# Mutating a helical minibinder against PhnH

The surface covered by this binder combined a hydrophobic helix face edged with arginines, loops rich in proline, and a polar patch bearing aspartates. It belonged to PhnH, a protein of the phosphonate C-P lyase system from Desulfovibrionaceae. The 74-residue binder met it with its first and third helices.

Target sequence: MSDQQCSRLSWTDPVGQAQQVFRLALTALSRPAQAHTFEPGPVDAAADELPAGLSPELAALALALCDNETTVWLAPGLDTEDVRTWFRFHCGTVLVAEPDRAAFAFVPGVEALPDLCCFHQGEAEYPDRSTTICLGGVEERETAAITASGPGIVGNCDFSCRMPAGFLAQWQRNHEQFPLGVDMLLCGPGRLTGLPRTTCLSPAADEVSQCM

Starting binder: NESSEKEEKKQWAKWLGKKFARWYKRKNGLSDDDFSIDDFLDDDDDDDDDDDEDLREKLDFLREAFDDILSDYQ

Folding the sequences together gives this model.
């Protein structure tokens, strides 16, 4: 049987898998700080390859959440010709040069993450139009020294994602500007964690921070 | 203040729902004639002018996903 390669560009069931990833992203943001199992798609006989630097998790988020009316910023490490071509071909997105013009930002790892204030913070009437940051390559910390609380969290839970130095202070400032601010989707191998602007992160020495 | 905190959680859930409904609407090529994001978030709206089974399935998917958000805030 001669396979004609008629649908091997990304996913075996692109509509269904996009809907599943969309629902998973929603779940991650509504039940934040904890890891959710995230498998971008089943193995198939496809010859499709992701461009260098673009992880399967980030690609799946892009396919589910981005379209031809979506502005996208690509951080260093992703802003290559191959990745730009992939985004234009598969998602049809409008690529922008500045992070504060992006509806979605794709960041390949913590070393490429700019200060959160560089992104679009939303507007008083439309705080929901802020940048959603999709950060790949996220690993867990060796020790859980950060506590998360807020909507979608019963009491407190551990936040185990390894974030860059200074992130806690940046996130606390993001949280304090509610209803403005950015939201994050943190991807590791097989995992997705959501950080909406309403999630409070505090050190384990808890007399320093409070959640709203 | 528990009352103020509860109101902020409801307001945030509406903004999150609006954000996802806008993404979903664009992704599926839906127009304001198909449904309004504000109407969808504010009431239990059946789109009564709709004999289109595909549109109804897309709206049911979105309603189920939005109910998941709200269940986490009860």
């Amino acid at each position: 049987m001669s396979d004609q390669q008629c649908s091997r560009l990304s996913w075996t069931d692109p509509v269904g898998q996009a809907q599943q990833v969309f629902r998973l992203a929603l779940t991650a943001l509504s039940r934040p700080a904890q890891a959710h199992t995230f498998e971008p798609g089943p193995v198939d006989a496809a010859a499709d390859e992701l461009p260098a630097g673009l992880s399967p998790e980030l690609a799946a988020l892009a396919l589910a959440l981005c379209d031809n009316e979506t502005t996208v910023w690509l951080a260093p490490g992703l802003d290559t010709e191959d990745v730009r071509t992939w985004f234009r071909f598969h998602c049809g997105t409008v690529l922008v040069a500045e992070p504060d013009r992006a509806a979605f930002a794709f960041v390949p790892g913590v070393e490429a993450l700019p200060d959160l204030c560089c992104f679009h913070q939303g507007e008083a009437e439309y705080p929901d139009r802020s940048t959603t940051i999709c950060l790949g390559g996220v690993e867990e910390r060796e020790t859980a020294a950060i506590t998360a609380s807020g909507p979608g969290i019963v009491g407190n839970c551990d936040f185990s994602c390894r974030m860059p130095a200074g992130f806690l202070a940046q996130w606390q400032r993001n949280h304090e500007q509610f209803p403005l601010g950015v939201d994050m989707l943190l991807c590791g191998p097989g995992r997705l964690t959501g950080l909406p602007r309403t999630t409070c992160l505090s050190p384990a020495a808890d007399e320093v921070s409070q959640c709203m | 203040n528990e009352s103020s905190e509860k109101e902020e959680k409801k307001q945030w859930a509406k903004w999150l729902g609006k954000k996802f409904a806008r993404w979903y609407k664009r992704k599926n090529g839906l127009s304001d004639d198909d449904f309004s994001i504000d109407d969808f978030l504010d009431d239990d709206d059946d789109d009564d002018d709709d004999d289109d089974e595909d549109l109804r399935e897309k709206l049911d998917f979105l309603r189920e996903a939005f109910d998941d958000i709200l269940s986490d805030y009860q």

All structures and outcomes here came from computed predictions, and no affinity was measured. Each mutant was made from, and compared with, the best binder so far, called the template.

## Lys9 to Glu, Tyr24 to Leu

In the binder's first helix, Lys9 rested against target Pro151 and Tyr24 against target Phe22. Predicted affinity was essentially unchanged, and the template stayed. Glu9 still reached the proline, suggesting that this contact did not depend on charge, while Leu24 only grazed the phenylalanine.

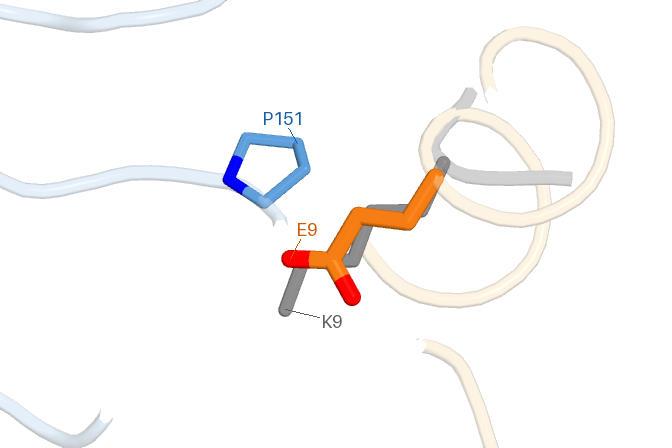
Lys9 to Glu beside target Pro151, with the old side chain gray, the new one orange and target residues blue. Here and below, any dashes link polar atoms that lie close in one sampled model; the description keeps to bonds found in a majority of the models.

## Arg26 to Lys, Glu64 to Asp

Arg26 lay against target Asp67 and Glu69, forming a salt bridge with the former, while Glu64, in the third helix, paired with target Arg23. Predicted affinity was higher, and this mutant became the template. Asp64 kept its salt bridge, but Lys26 hardly reached either acid, so the contacts did not explain the gain.

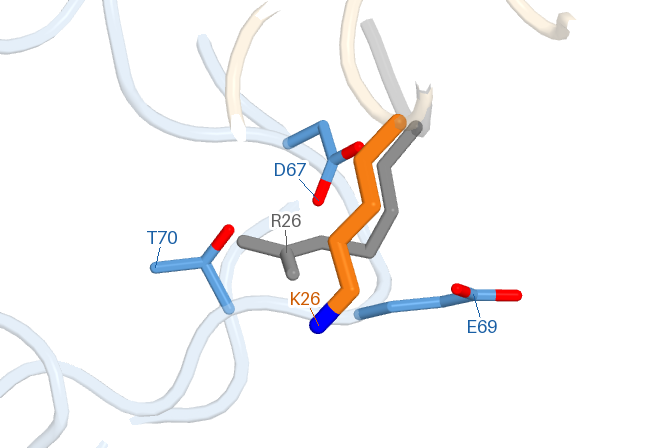
Arg26 to Lys near target Asp67, Glu69 and Thr70.

## Lys9 to Glu, Phe61 to Leu, Tyr73 to Gly

Lys9 and Tyr73 touched target Pro151, and Phe61 covered target Gln19 and Phe22. Tyr73 also hydrogen-bonded to the target backbone at Ser30 and Gly152. The mutations were predicted to weaken binding. No reliable pose emerged, though removing two aromatic rings was a plausible cause.

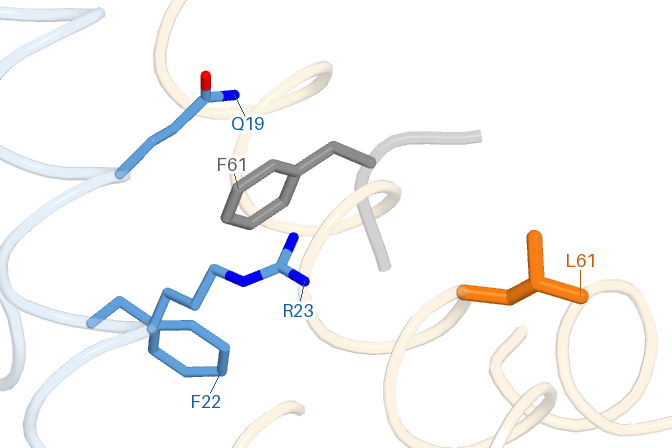
Phe61 to Leu, overlaid on the template's pose, near target Gln19, Phe22 and Arg23.

## Leu16 to Tyr, Lys19 to Arg, Asp64 to Glu

Leu16 sat against target Leu26, Leu29 and Ser30. Lys19 bonded to target Thr132 and Asp183, and Asp64 to target Arg23. Predicted affinity was lower, and the binder could not be placed with confidence. The larger side chains may have fitted poorly.

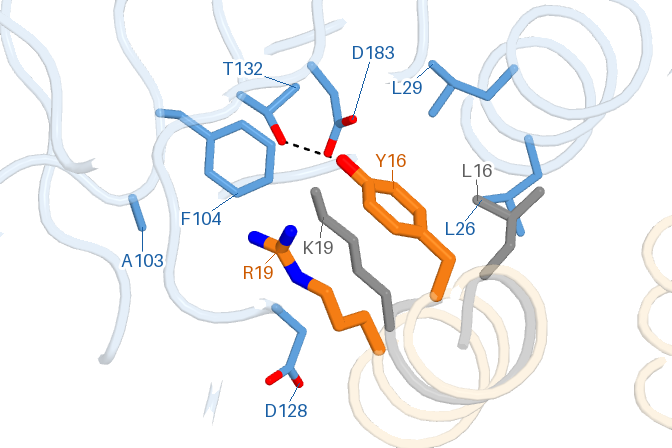
Leu16 to Tyr and Lys19 to Arg among target Leu26, Leu29, Thr132 and Asp183.

## Glu8 to Tyr, Trp15 to Ile, Phe20 to Leu

Glu8 skimmed target Phe178, Trp15 leaned on target Asp128 and Arg197, and Phe20 contacted target Phe22, Ala25, Leu26 and Leu29. Predicted affinity was much higher, and all three mutations were carried forward.

Tyr8 now lay against target Pro151, Phe178 and Thr198, and Ile15 against target Pro127, Asp128, Phe178 and Pro179. Leu20 retained target Phe22 and Leu26. Better hydrophobic coverage of the loops probably helped, although no mutation was tested alone.

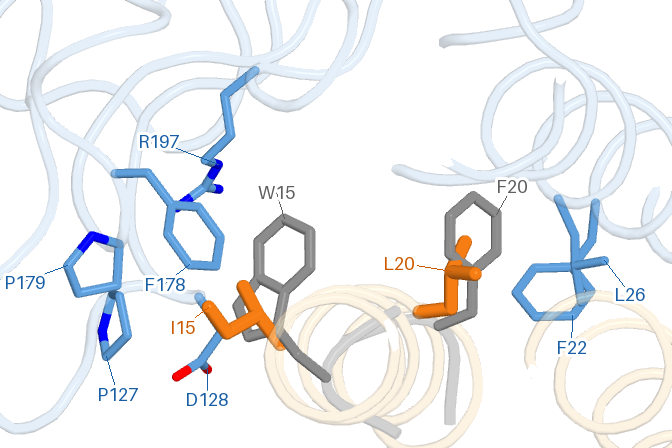
Trp15 to Ile and Phe20 to Leu with target Phe22, Leu26, Pro127, Phe178 and Pro179.

## Leu20 to Ile, Lys27 to Arg, Ala65 to Asp

Leu20 touched target Phe22 and Leu26, Lys27 hydrogen-bonded to the target backbone at Leu63 and Cys66, and Ala65 brushed target Arg23 and Leu26. This mutant had lower predicted affinity. Ile20 lost target Phe22, Arg27 exchanged target Cys66 for Ala64, and Asp65 took over Asp64's salt bridge to target Arg23. The new bonds seemed merely to replace existing ones.

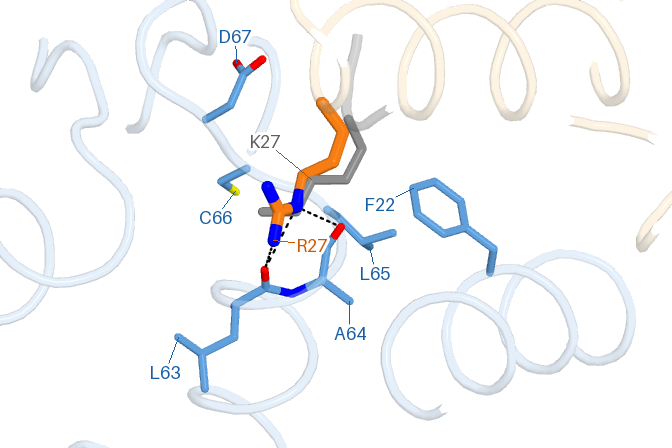
Lys27 to Arg near target Phe22, Leu63, Ala64 and Cys66.

## Lys18 to Ile, Phe61 to Gln

Lys18 contacted target Asp128, while Phe61 spanned target Gln19, Phe22 and Arg23. The pair was predicted to weaken binding greatly. Ile18 kept its contact, but Gln61 found no stable partner and Tyr73 lost target Ser30. A polar amide was probably a poor substitute for the ring.

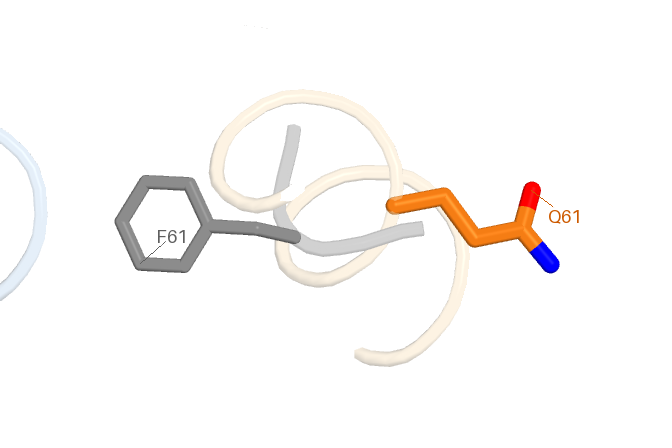
Phe61 to Gln, with the template overlaid on the new pose and no target residue close enough to draw.

## Phe61 to Leu, Tyr73 to Ala

These third-helix rings touched separate sites, Phe61 around target Phe22 and Tyr73 at target Ser30 and Pro151. Predicted affinity fell. Neither replacement held a steady contact, and Asp72 lost its salt bridge to target Arg31, suggesting that the smaller side chains seated the helix less well.

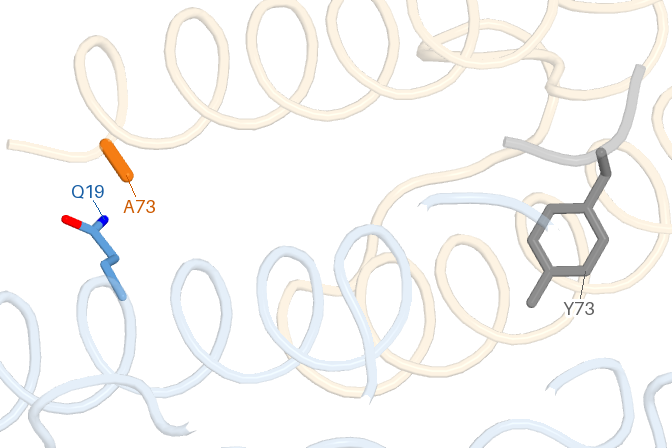
Tyr73 to Ala, with the template overlaid on the new pose and target Gln19 drawn.

## Lys9 to Arg, Asp72 to Ile, Tyr73 to Phe

Lys9 touched target Pro151, Asp72 paired with target Arg31, and Tyr73 hydrogen-bonded to target Ser30. Predicted affinity stayed about level, and the template was retained. Arg9 kept the proline, Ile72 lay against target Ser30 and Arg31, and Phe73 covered target Ser30, Pro151 and Gly152. Packing may have offset the lost polar bonds.

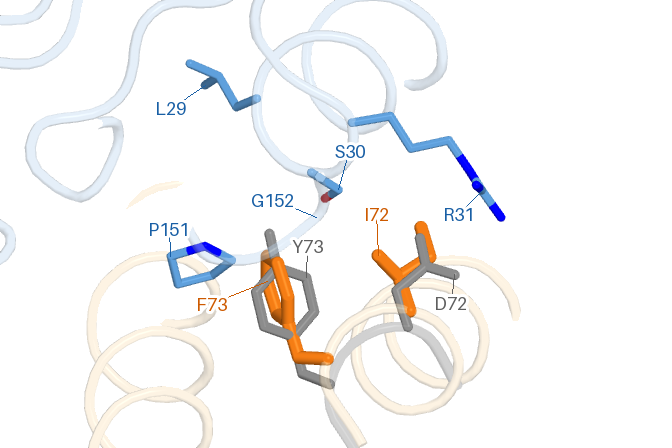
Asp72 to Ile and Tyr73 to Phe beside target Ser30, Arg31, Pro151 and Gly152.

## Lys19 to Tyr, Arg22 to Tyr, Phe66 to Leu

Lys19 formed a salt bridge with target Asp183 and hydrogen bonds with target Ser130 and Thr132. Arg22 paired with target Asp128, and Phe66 touched target Leu26. Predicted affinity was far lower, with no dependable pose. Removing two positive charges opposite the aspartates was a likely reason.

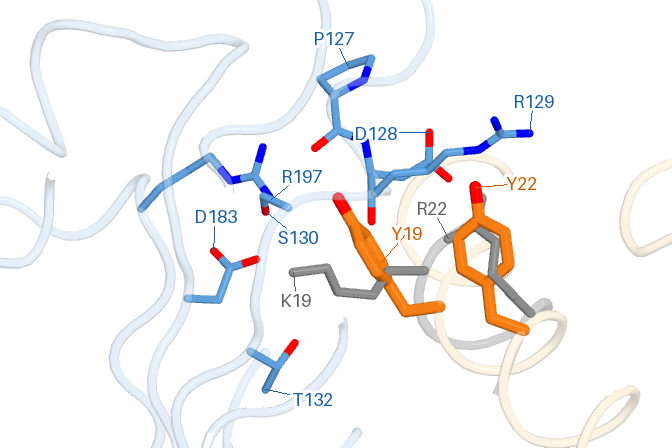
Lys19 to Tyr and Arg22 to Tyr, overlaid on the template's pose, near target Asp128, Thr132 and Asp183.

## Lys26 to Gln, Ile69 to Val, Leu70 to Met

Lys26 grazed target Asp67 and Glu69, Ile69 touched target Leu26, and Leu70 had no consistent partner. Together the mutations were predicted to strengthen binding, and they entered the template.

Val69 contacted target Leu26, Thr27, Ser30 and Arg31, and Asp68 gained a backbone hydrogen bond with that arginine. Gln26 and Met70 made only glancing contacts. The smaller valine may have let the helix settle closer.

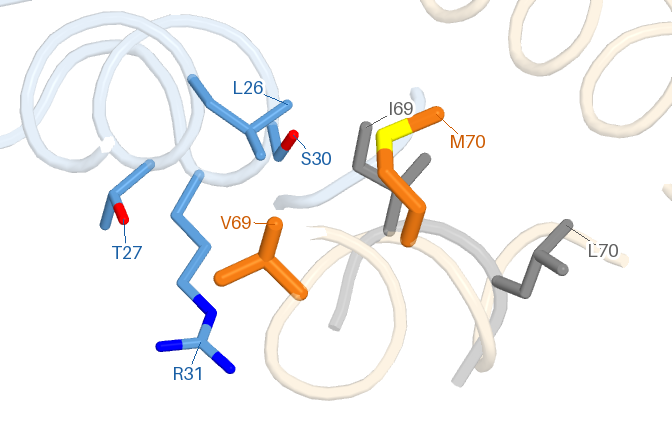
Ile69 to Val and Leu70 to Met near target Leu26, Thr27, Ser30 and Arg31.

## Tyr24 to Phe, Asp38 to Glu, Tyr73 to Phe

Tyr24 now hydrogen-bonded to target Gln19, as Tyr73 did to target Ser30, while Asp38 in the second helix had no steady contact. Predicted affinity dropped sharply. Both rings stayed packed without their hydrogen bonds, and Glu38 remained unengaged. The hydroxyls may have mattered in this template, though each had been removed in earlier mutants without a net cost.

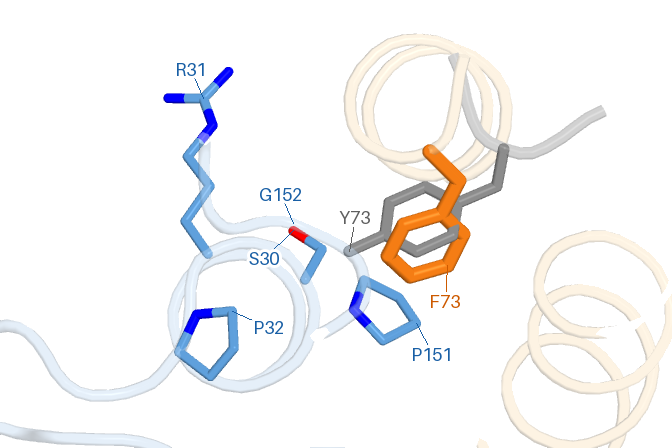
Tyr73 to Phe beside target Ser30, Pro151 and Gly152.

## Ile15 to Phe, Gly17 to Leu, Val69 to Ile

Ile15 nestled among the target's loops, Gly17 lacked a stable contact, and Val69 met the target between Leu26 and Arg31. The result was much lower predicted affinity. Phe15 lost target Phe178 and Pro179, Ile69 lost target Thr27 and Arg31, and Leu17 gained no partner. Positions 15 and 69 appeared to suit compact side chains, consistent with the earlier mutants.

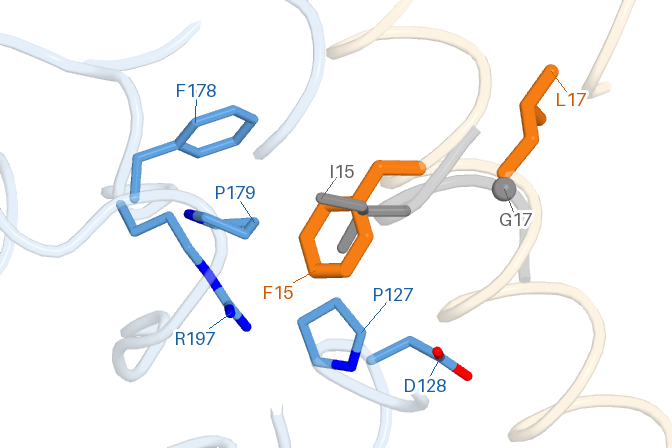
Ile15 to Phe and Gly17 to Leu with target Pro127, Asp128, Phe178 and Pro179.

## Tyr24 to Phe, Gln26 to Lys, Tyr73 to His

The two tyrosines bonded to target Gln19 and Ser30, while Gln26 skirted the target loop around Glu69. Binding was predicted to weaken markedly. Lys26 gained a hydrogen bond to that glutamate's backbone, but Phe24 lacked the tyrosine's bond and His73 made no lasting contact. The losses probably outweighed the gain.

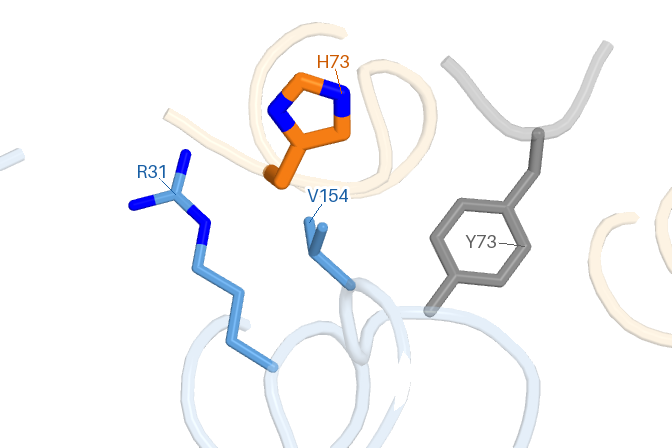
Tyr73 to His, with the template overlaid on the new pose, near target Arg31 and Val154.

## Tyr8 to Lys, Phe61 to Ile, Ala65 to Gly

Tyr8 covered target Pro151, Phe178 and Thr198, Phe61 met target Gln19 and Phe22, and Ala65 touched target Arg23. Predicted affinity was far lower. Lys8 retained only target Phe178, Gly65 lost contact, and Ile61 shifted to target Arg23, which no longer paired with binder Asp64 or Asp68. Lost aromatic packing and glycine's flexibility could both have contributed.

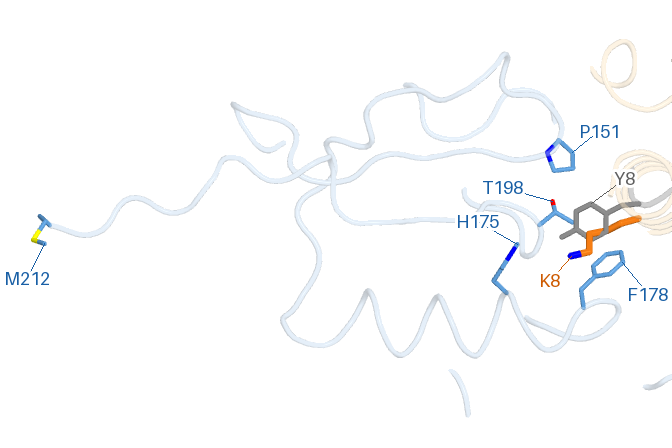
Tyr8 to Lys near target Pro151, Phe178 and Thr198.

## Lys27 to Glu, Asp64 to Ser, Asp68 to Asn

Lys27 donated hydrogen bonds to the target backbone at Leu63 and Cys66, and both binder aspartates paired with target Arg23. These mutations were predicted to weaken binding. All those bonds disappeared, although Asn68 hydrogen-bonded to target Ser30 and Arg31. Glutamate's inability to donate to backbone carbonyls likely compounded the loss of salt bridges.

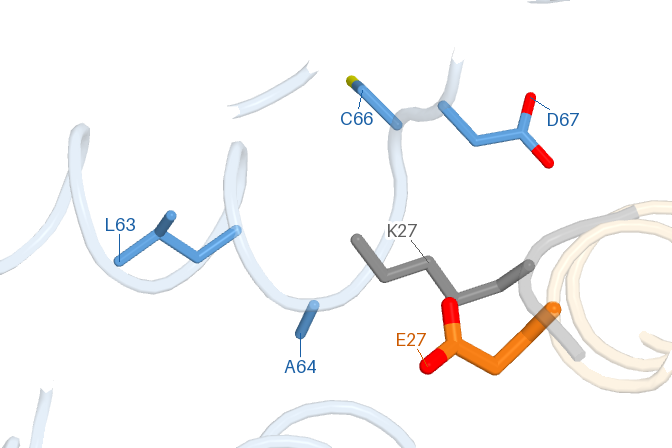
Lys27 to Glu beside target Leu63, Ala64, Cys66 and Asp67.

## Ile15 to Glu, Phe61 to Asn

Ile15 contacted target Pro127, Asp128, Phe178 and Pro179, and Phe61 rested on target Gln19 and Phe22. Predicted affinity fell steeply, and the pose was uncertain. Polar side chains presumably suited these largely hydrophobic sites poorly.

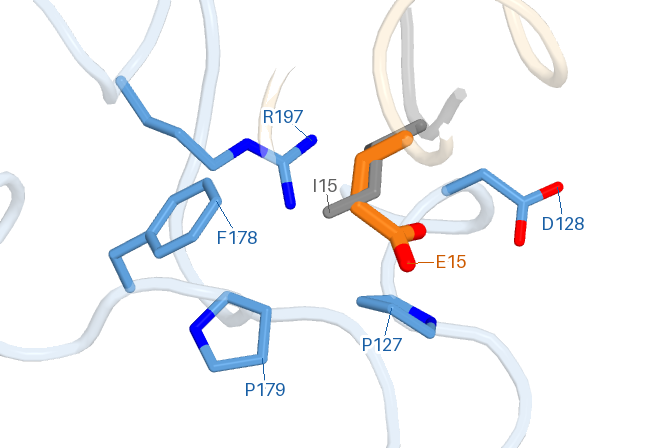
Ile15 to Glu near target Pro127, Asp128, Phe178 and Pro179.

## The resulting design

The best design was the template formed by Lys26 to Gln, Ile69 to Val and Leu70 to Met. It also carried Tyr8, Ile15, Leu20 and Asp64, and its predicted affinity was much higher than the starting binder's.

Final binder: NESSEKEYKKQWAKILGKKLARWYKQKNGLSDDDFSIDDFLDDDDDDDDDDDEDLREKLDFLRDAFDDVMSDYQ

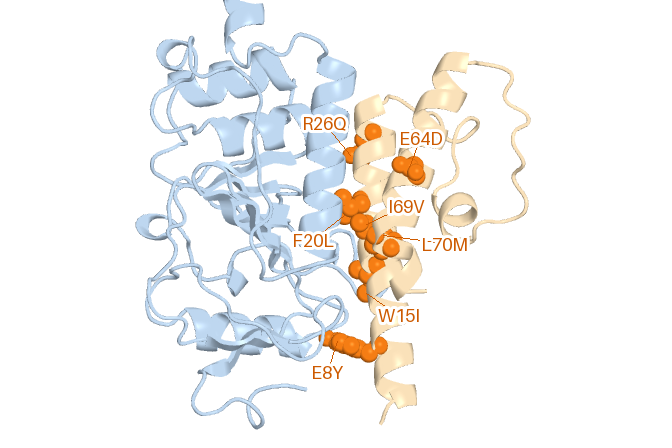
The final complex, with the target pale blue, the binder pale orange and side chains that differ from the start as orange spheres.

## What PhnH asked of a binder

Against the target's proline-rich loops, the predictions favored aromatic binder residues at 8 and 12 (the latter never varied) and a compact hydrophobic one at 15. Along the target helix from Gln19 to Ser30, they favored binder Leu20, Phe61, a small Val69, and hydrogen-bonding tyrosines at 24 and 73.

The favored polar contacts were binder Lys19 and Arg22 opposite target Asp183 and Asp128, binder Lys27 against backbone carbonyls, and binder aspartates at 64 and 68 beside target Arg23.

Because mutations came in groups, these preferences remained inferences. The predictions argued against removing the ring at binder position 61, placing a bulky or charged residue at 15, or stripping the charges at 19, 22, 27, 64 and 68.